User: The target is an HTH arsR-type domain-containing protein from Actinomycetes.

Target sequence: MSTTAWPPPRPVPAGAPDPLPEPARDALRLETVLGALSDPLRLTIVRRLLLDSESFDHTCGWFGFDRPKSSLTHHFKALREAGLIRQRQYGLERRSHVRVDDLEDRFPGLLALVAAWTP

Starting minibinder sequence: MSEKEFEEMKKTLKDALKLVKEHPEKVDEDFATAIAMVILGAYQIEDPEKMKEIIEGFEEIREELRKNGLKEDENMLSLYIWMAERRLKKLQ

Reply: Every structure described here, and every gain, loss or lack of change in binding, is computed rather than measured.

User: What does L40I+L79Q+R86L+Q92I do to the starting binder?

Reply: The variant is predicted to bind far worse, and it has no reliable placement on the target. In the parent sequence, binder Leu40 rests against target Gly109 and Leu113, binder Leu79 against target Leu50, and binder Arg86 against target Glu104. A polar glutamine may suit the greasy Leu50 poorly, but its effect cannot be separated from the other substitutions.

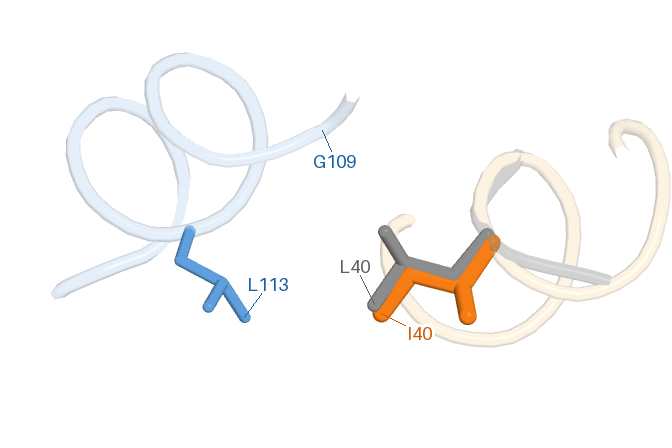
L40I overlaid on the parent's pose near target Gly109 and Leu113, with the old side chain gray, the new one orange and target residues blue. Throughout, dashed lines are the polar contacts of just the one model drawn; the discussion ignores those that don't recur across predictions.

User: What about L40I+R62E+M83V+L88F?

Reply: This is also predicted to bind far worse, with no dependable bound structure. Besides changing Leu40, it shortens binder Met83, which lies against target Glu104, Leu111 and Ala112. Valine may not reach that patch, and beta-branched side chains are generally less comfortable in helices. Binder Arg62 and Leu88 have no steady contacts to lose.

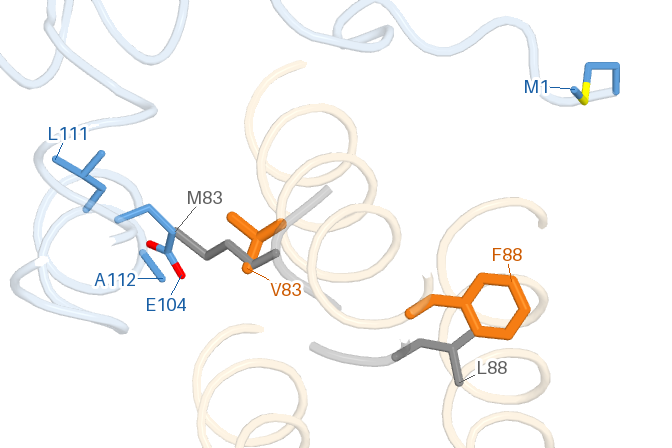
M83V and L88F, with target Met1, Glu104, Leu111 and Ala112.

User: How does M76Y+L79I+W82R+E85K fare?

Reply: Predicted binding is much worse, and the new contacts are uncertain. In the parent sequence, binder Trp82 spreads across target Pro9, Val100, Asp101 and Glu104, while binder Met76 covers target Ala115 and Ala116. Losing the broad indole ring could be costly, as could fitting a rigid tyrosine against the alanines.

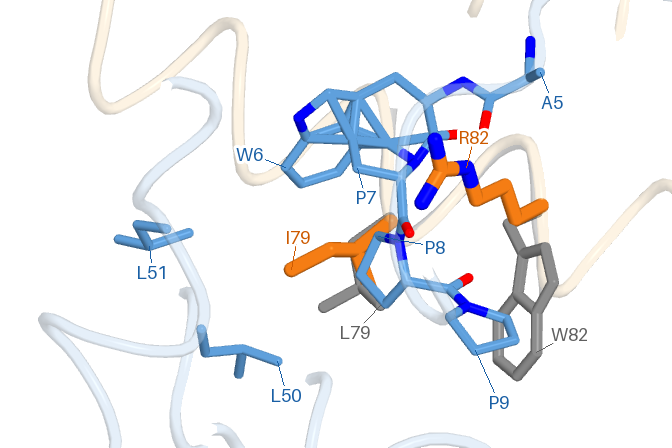
W82R and L79I overlaid on the parent's pose, near target Trp6, Pro9, Leu50 and Leu51.

User: And E29R alone?

Reply: It is predicted to bind better. Binder Glu29 simply leans on target Thr118. Arg29 lies against target Trp117 and hydrogen bonds to target Thr118 and to the backbone of Thr118 and Pro119. Arginine is long and donates hydrogen bonds, so it probably suits the oxygens of the target's C-terminal tail better than glutamate does. E29R becomes part of the parent sequence.

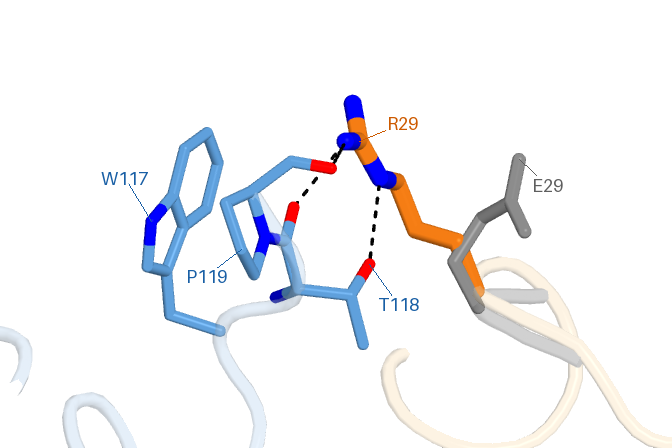
E29R beside target Trp117, Thr118 and Pro119.

User: What happens with I39A+L70F+Y80M+W82R?

Reply: Against the new parent sequence, it is predicted to bind far worse. No trustworthy complex emerges. The binder gives up Trp82 along with Tyr80, which touches target Ala112 and hydrogen bonds to its backbone, and Ile39, which grazes the same alanine. Methionine cannot donate that bond, and removing both rings plausibly strips away useful contact surface.

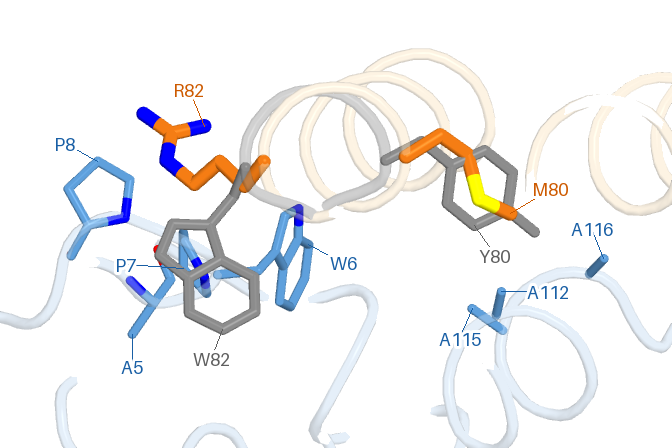
W82R and Y80M, with target Trp6, Pro7, Pro8, Ala112, Ala115 and Ala116.

User: What does a round with R62H+N75I+M76V+W82H give?

Reply: A design predicted to bind much worse. Binder Ile75 still touches target Leu51 but lacks asparagine's hydrogen bond to its backbone, and binder Val76 keeps target Ala115 but loses Ala116. Binder His82 meets target Trp6 and bonds to Asp101, leaving Pro7, Pro9, Val100 and Glu104. Binder Arg29, Ala32 and Tyr43 also shed contacts. New salt bridges from binder Arg86 and Lys90 to target Asp101 and Asp105 apparently do not compensate.

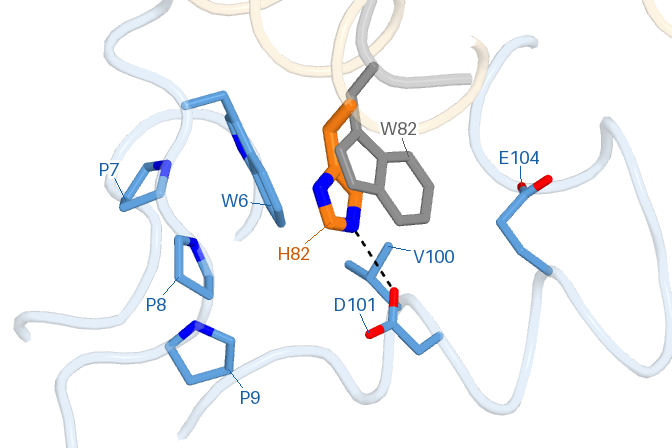
W82H among target Trp6 to Pro9, Val100, Asp101 and Glu104.

User: How about M76A+Y80F+M83Q+R86A?

Reply: Modelled binding is far worse, and the binder's position is unresolved. Alanines cut back the binder's Met76 and Arg86, phenylalanine lacks the hydroxyl for bonding to the backbone of target Ala112, and glutamine puts a polar group where binder Met83 meets target Leu111. Any of these could contribute.

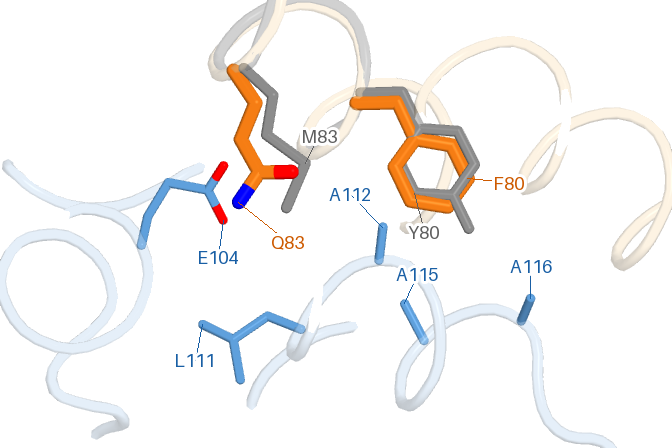
M83Q and Y80F overlaid on the parent's pose, near target Glu104, Leu111 and Ala112.

User: What comes of L17K+T33D+I35M+D73R?

Reply: This combination is predicted to bind better. Binder Asp73 has no steady target contact, whereas Arg73 hydrogen bonds to target Thr118 and the backbone of Ala115, despite lying near the target's similarly charged Arg47. Binder Arg29 settles against target Thr118 and loses its bond to Pro119. Arg73 is a plausible source of the gain, since the other substituted positions make no steady contact, but it is not tested alone. All four substitutions join the parent sequence.

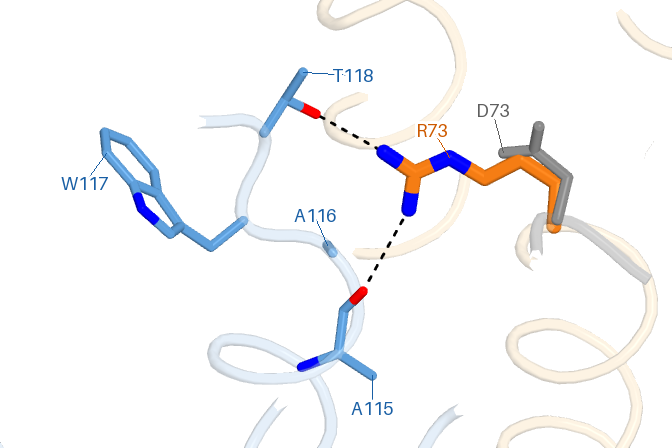
D73R beside target Ala115, Ala116, Trp117 and Thr118.

User: And E7K+N75Q+W82K+R86K?

Reply: It is predicted to bind far worse than the updated parent sequence. Binder Gln75 touches target Leu51 and Ser53 without the hydrogen bonds Asn75 makes to them, suggesting that the amide's reach matters. Binder Lys82 contacts only target Trp6, whereas tryptophan covers Pro7 to Pro9, Val100 and Glu104 and bonds to the Pro8 backbone. Binder Lys86 gains a salt bridge to target Asp105, seemingly too little to offset these losses.

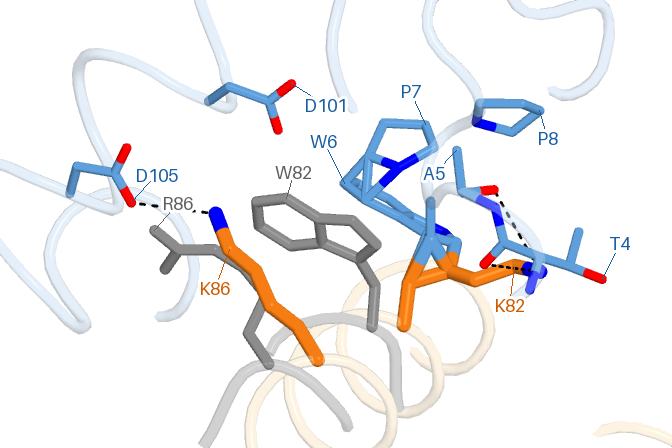
W82K and R86K, with target Trp6, Pro7, Pro8, Asp101 and Asp105.

User: What is the result of A32S+L40A+N75E+R86F?

Reply: Much worse predicted binding, without a credible docked arrangement. Serine adds polarity where binder Ala32 meets target Ala116, and alanine removes most of the Leu40 side chain facing target Gly109 and Leu113. Glutamate at binder position 75 cannot donate a hydrogen bond as asparagine can, which may matter beside the backbone of target Leu51.

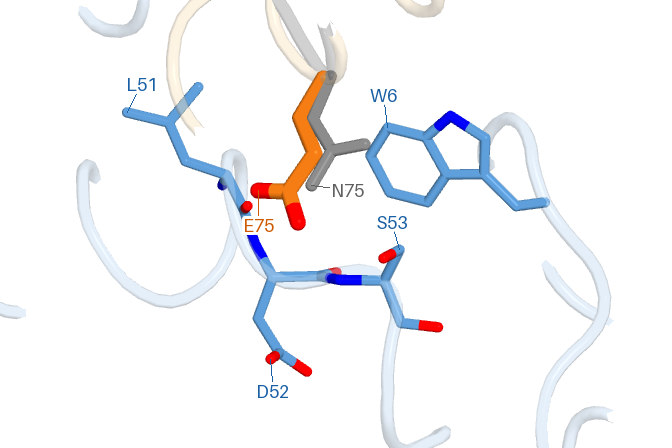
N75E overlaid on the parent's pose, near target Trp6, Leu51, Asp52 and Ser53.

User: What does E5K do?

Reply: It is predicted to bind about as well as the parent sequence, which stays unchanged. Binder position 5, in the first helix, makes no steady target contact with either side chain, which probably explains why reversing its charge matters little.

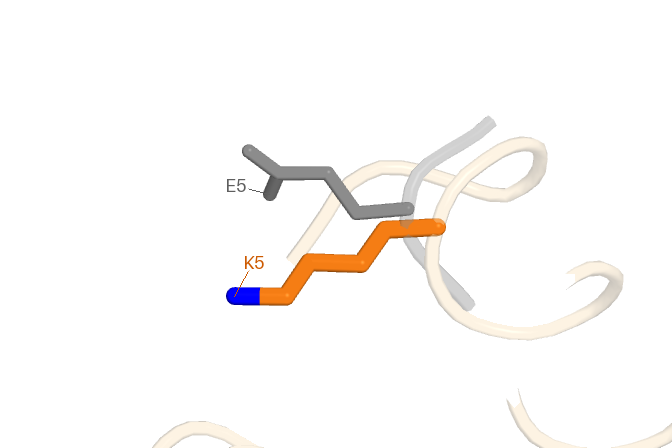
E5K, with no target residue close enough to draw.

User: How does L40V+N75D+L79E+R86V compare?

Reply: It is predicted to bind far worse, and no bound geometry can be trusted. Valines shorten the binder's contacting side chains at 40 and 86, and aspartate removes the amide donor at 75. Binder Leu79 only brushes the target in the parent sequence, but its neighbours there include target Leu50, Val100 and Leu111, likely a poor setting for a charge.

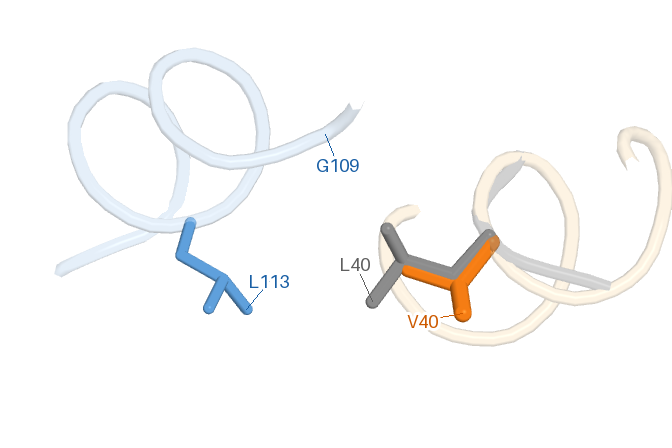
L40V overlaid on the parent's pose, near target Gly109 and Leu113.

User: And A16G?

Reply: Predicted binding is essentially unchanged, and the substitution is not kept. Neither residue at this position in the binder's first helix engages the target. Elsewhere, binder Trp82 loses its hydrogen bond to the backbone of target Pro8, hinting that this particular bond is dispensable.

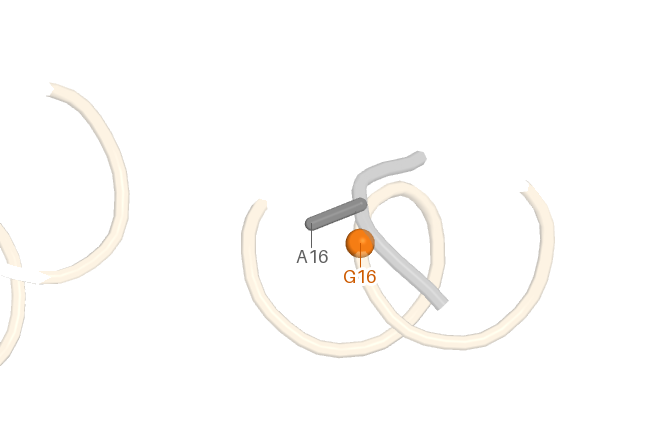
A16G, with no target residue within drawing range.

User: What about K71R+E72I+M76F+R86Y?

Reply: This variant is predicted to bind much worse. Its placement is uncertain, so only the old contacts offer clues. Binder Glu72 forms a salt bridge with target Arg47, which isoleucine cannot keep. Aromatic rings at binder positions 76 and 86 may also fit poorly where flexible chains lie against target Ala115, Ala116 and Glu104.

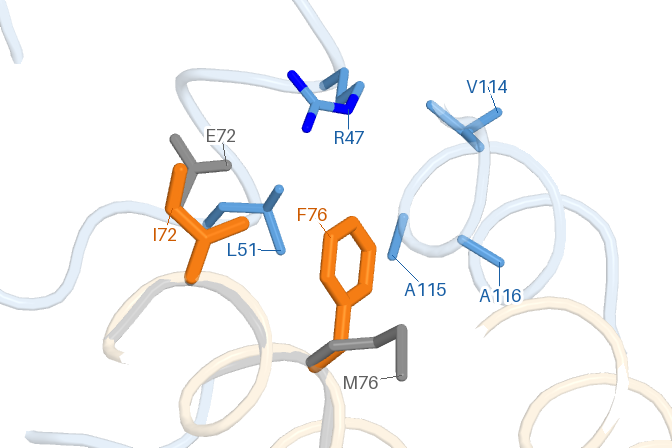
M76F and E72I overlaid on the parent's pose, near target Arg47, Leu51, Ala115 and Ala116.

User: How does the round with K71T+N75Y+M76W+W82L go?

Reply: Binding is expected to be far worse, with no well-defined complex. Large rings replace binder Asn75 and Met76, possibly crowding target Leu51 and Ala115. Meanwhile, leucine at binder position 82 stays hydrophobic but offers less surface to the target's prolines, which tend to stack well on aromatic rings.

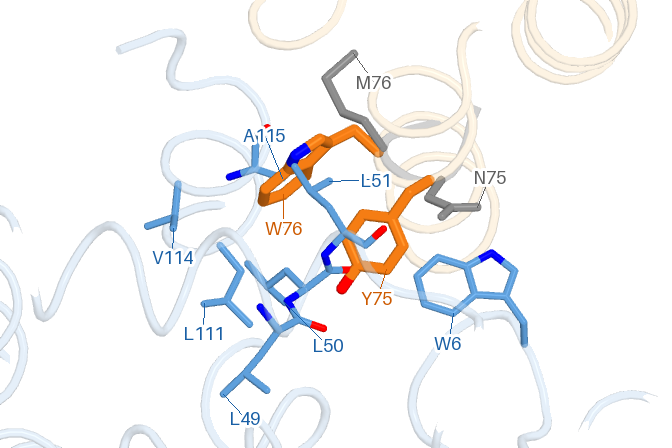
M76W and N75Y overlaid on the parent's pose, near target Trp6, Leu50, Leu51 and Ala115.

User: What follows from R29E+Y43A+R73V+N75M?

Reply: The design is predicted to bind far worse. Binder Glu29 and Val73 lose the arginines' hydrogen bonds to the target's C-terminal end. Binder Ala43 loses tyrosine's contact with target Pro108 and its bonds to Glu104 and the Gly109 backbone. Binder Met75 touches target Trp6, Leu51 and Ser53 without hydrogen bonding, and binder Trp82 trades target Pro7 for Trp6. The combined loss of polar anchors is a likely cause.

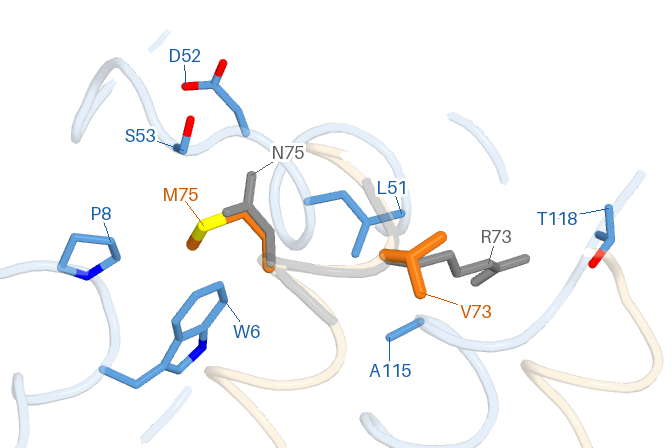
N75M and R73V, with target Trp6, Leu51, Ser53, Ala115 and Thr118.

User: And M51A?

Reply: The prediction shows no appreciable change in binding, so the parent sequence stands. Binder position 51 is in the third helix, and neither methionine nor alanine there has a lasting contact with the target.

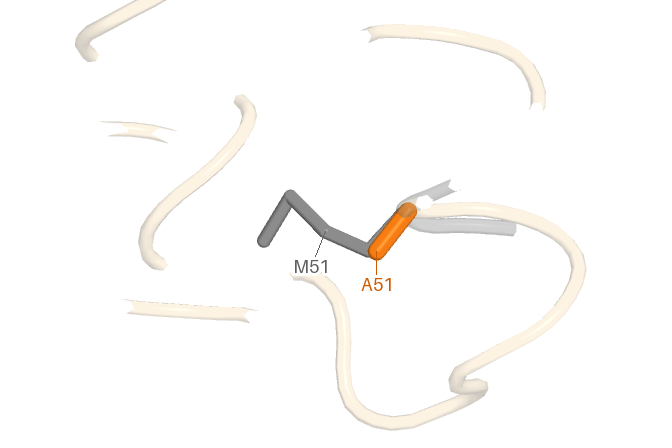
M51A, with no target residue near enough to show.

User: What does M83K do?

Reply: On its own, it gives a binder predicted to bind far worse, with no reliable fit to the target. Binder Met83 nestles against target Glu104, Leu111 and Ala112. Lysine is similar in length and might seem a partner for Glu104, but the likelier reading is that this largely nonpolar spot cannot accommodate a charged amine.

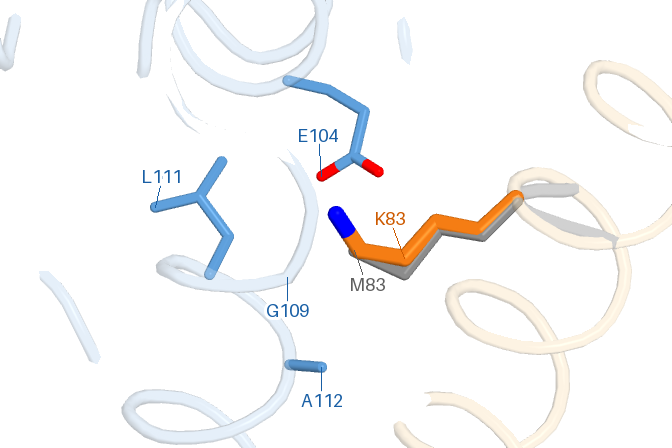
M83K overlaid on the parent's pose, near target Glu104, Gly109, Leu111 and Ala112.

User: What about I39V+N75H+L79M+Y80R?

Reply: Predicted binding is much worse, and the new contacts cannot be assigned. The changes at binder Ile39 and Leu79 are conservative and affect only glancing contacts. Suspicion falls more on histidine, which may not reproduce Asn75's bonds to target Leu51 and Ser53, and on arginine, which replaces the ring against target Ala112 with a charge. Neither is isolated here.

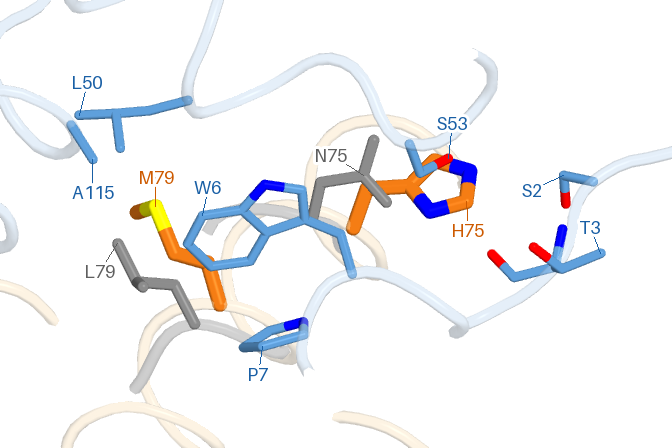
N75H and L79M, with target Trp6, Pro7, Leu50, Ser53 and Ala115.

User: Which design is best overall?

Reply: The one carrying L17K+E29R+T33D+I35M+D73R, which is predicted to bind far better than the starting binder and has a confidently modelled interface.

Its sequence is: MSEKEFEEMKKTLKDAKKLVKEHPEKVDRDFADAMAMVILGAYQIEDPEKMKEIIEGFEEIREELRKNGLKERENMLSLYIWMAERRLKKLQ

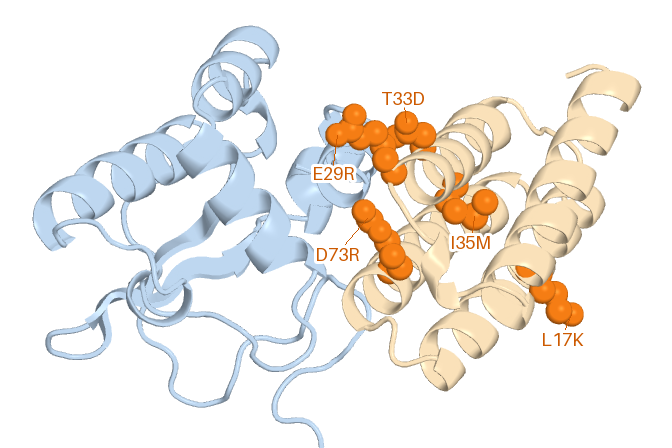
The whole final complex, with the target pale blue, the binder pale orange and side chains that differ from the start as orange spheres.

User: What does this target want from a binder?

Reply: The predictions favor an interface carried by the binder's second and fourth helices. Single substitutions give the clearest evidence: arginine over glutamate at binder position 29, donating hydrogen bonds to the target's tail around Thr118, and nonpolar methionine over lysine at 83, against target Leu111 and Ala112. Binder Arg73 reaches the same tail, although its apparent benefit comes as part of a group.

Other preferences are inferred from contacts and combined substitutions. On the fourth helix, the predictions favor a broad tryptophan at 82 against the target's Pro7 to Pro9, a short amide at 75 bonding to target Leu51 and Ser53, and a flexible methionine at 76 over target Ala115 and Ala116. They also favor keeping binder Glu72 by target Arg47, binder Tyr80 by target Ala112 and binder Arg86 by target Glu104. On the second helix, they favor small Ala32 against target Ala116, hydrophobic Leu40 against target Leu113, and Tyr43 bonding to target Glu104 and Gly109.

They disfavor charged or polar side chains at binder positions 79 and 83, shrinking Trp82, resizing Met76, losing the hydrogen bonds of Asn75, and replacing several interface residues together, even when new salt bridges form. The single changes away from the interface, at binder positions 5, 16 and 51, are tolerated but bring no predicted gain.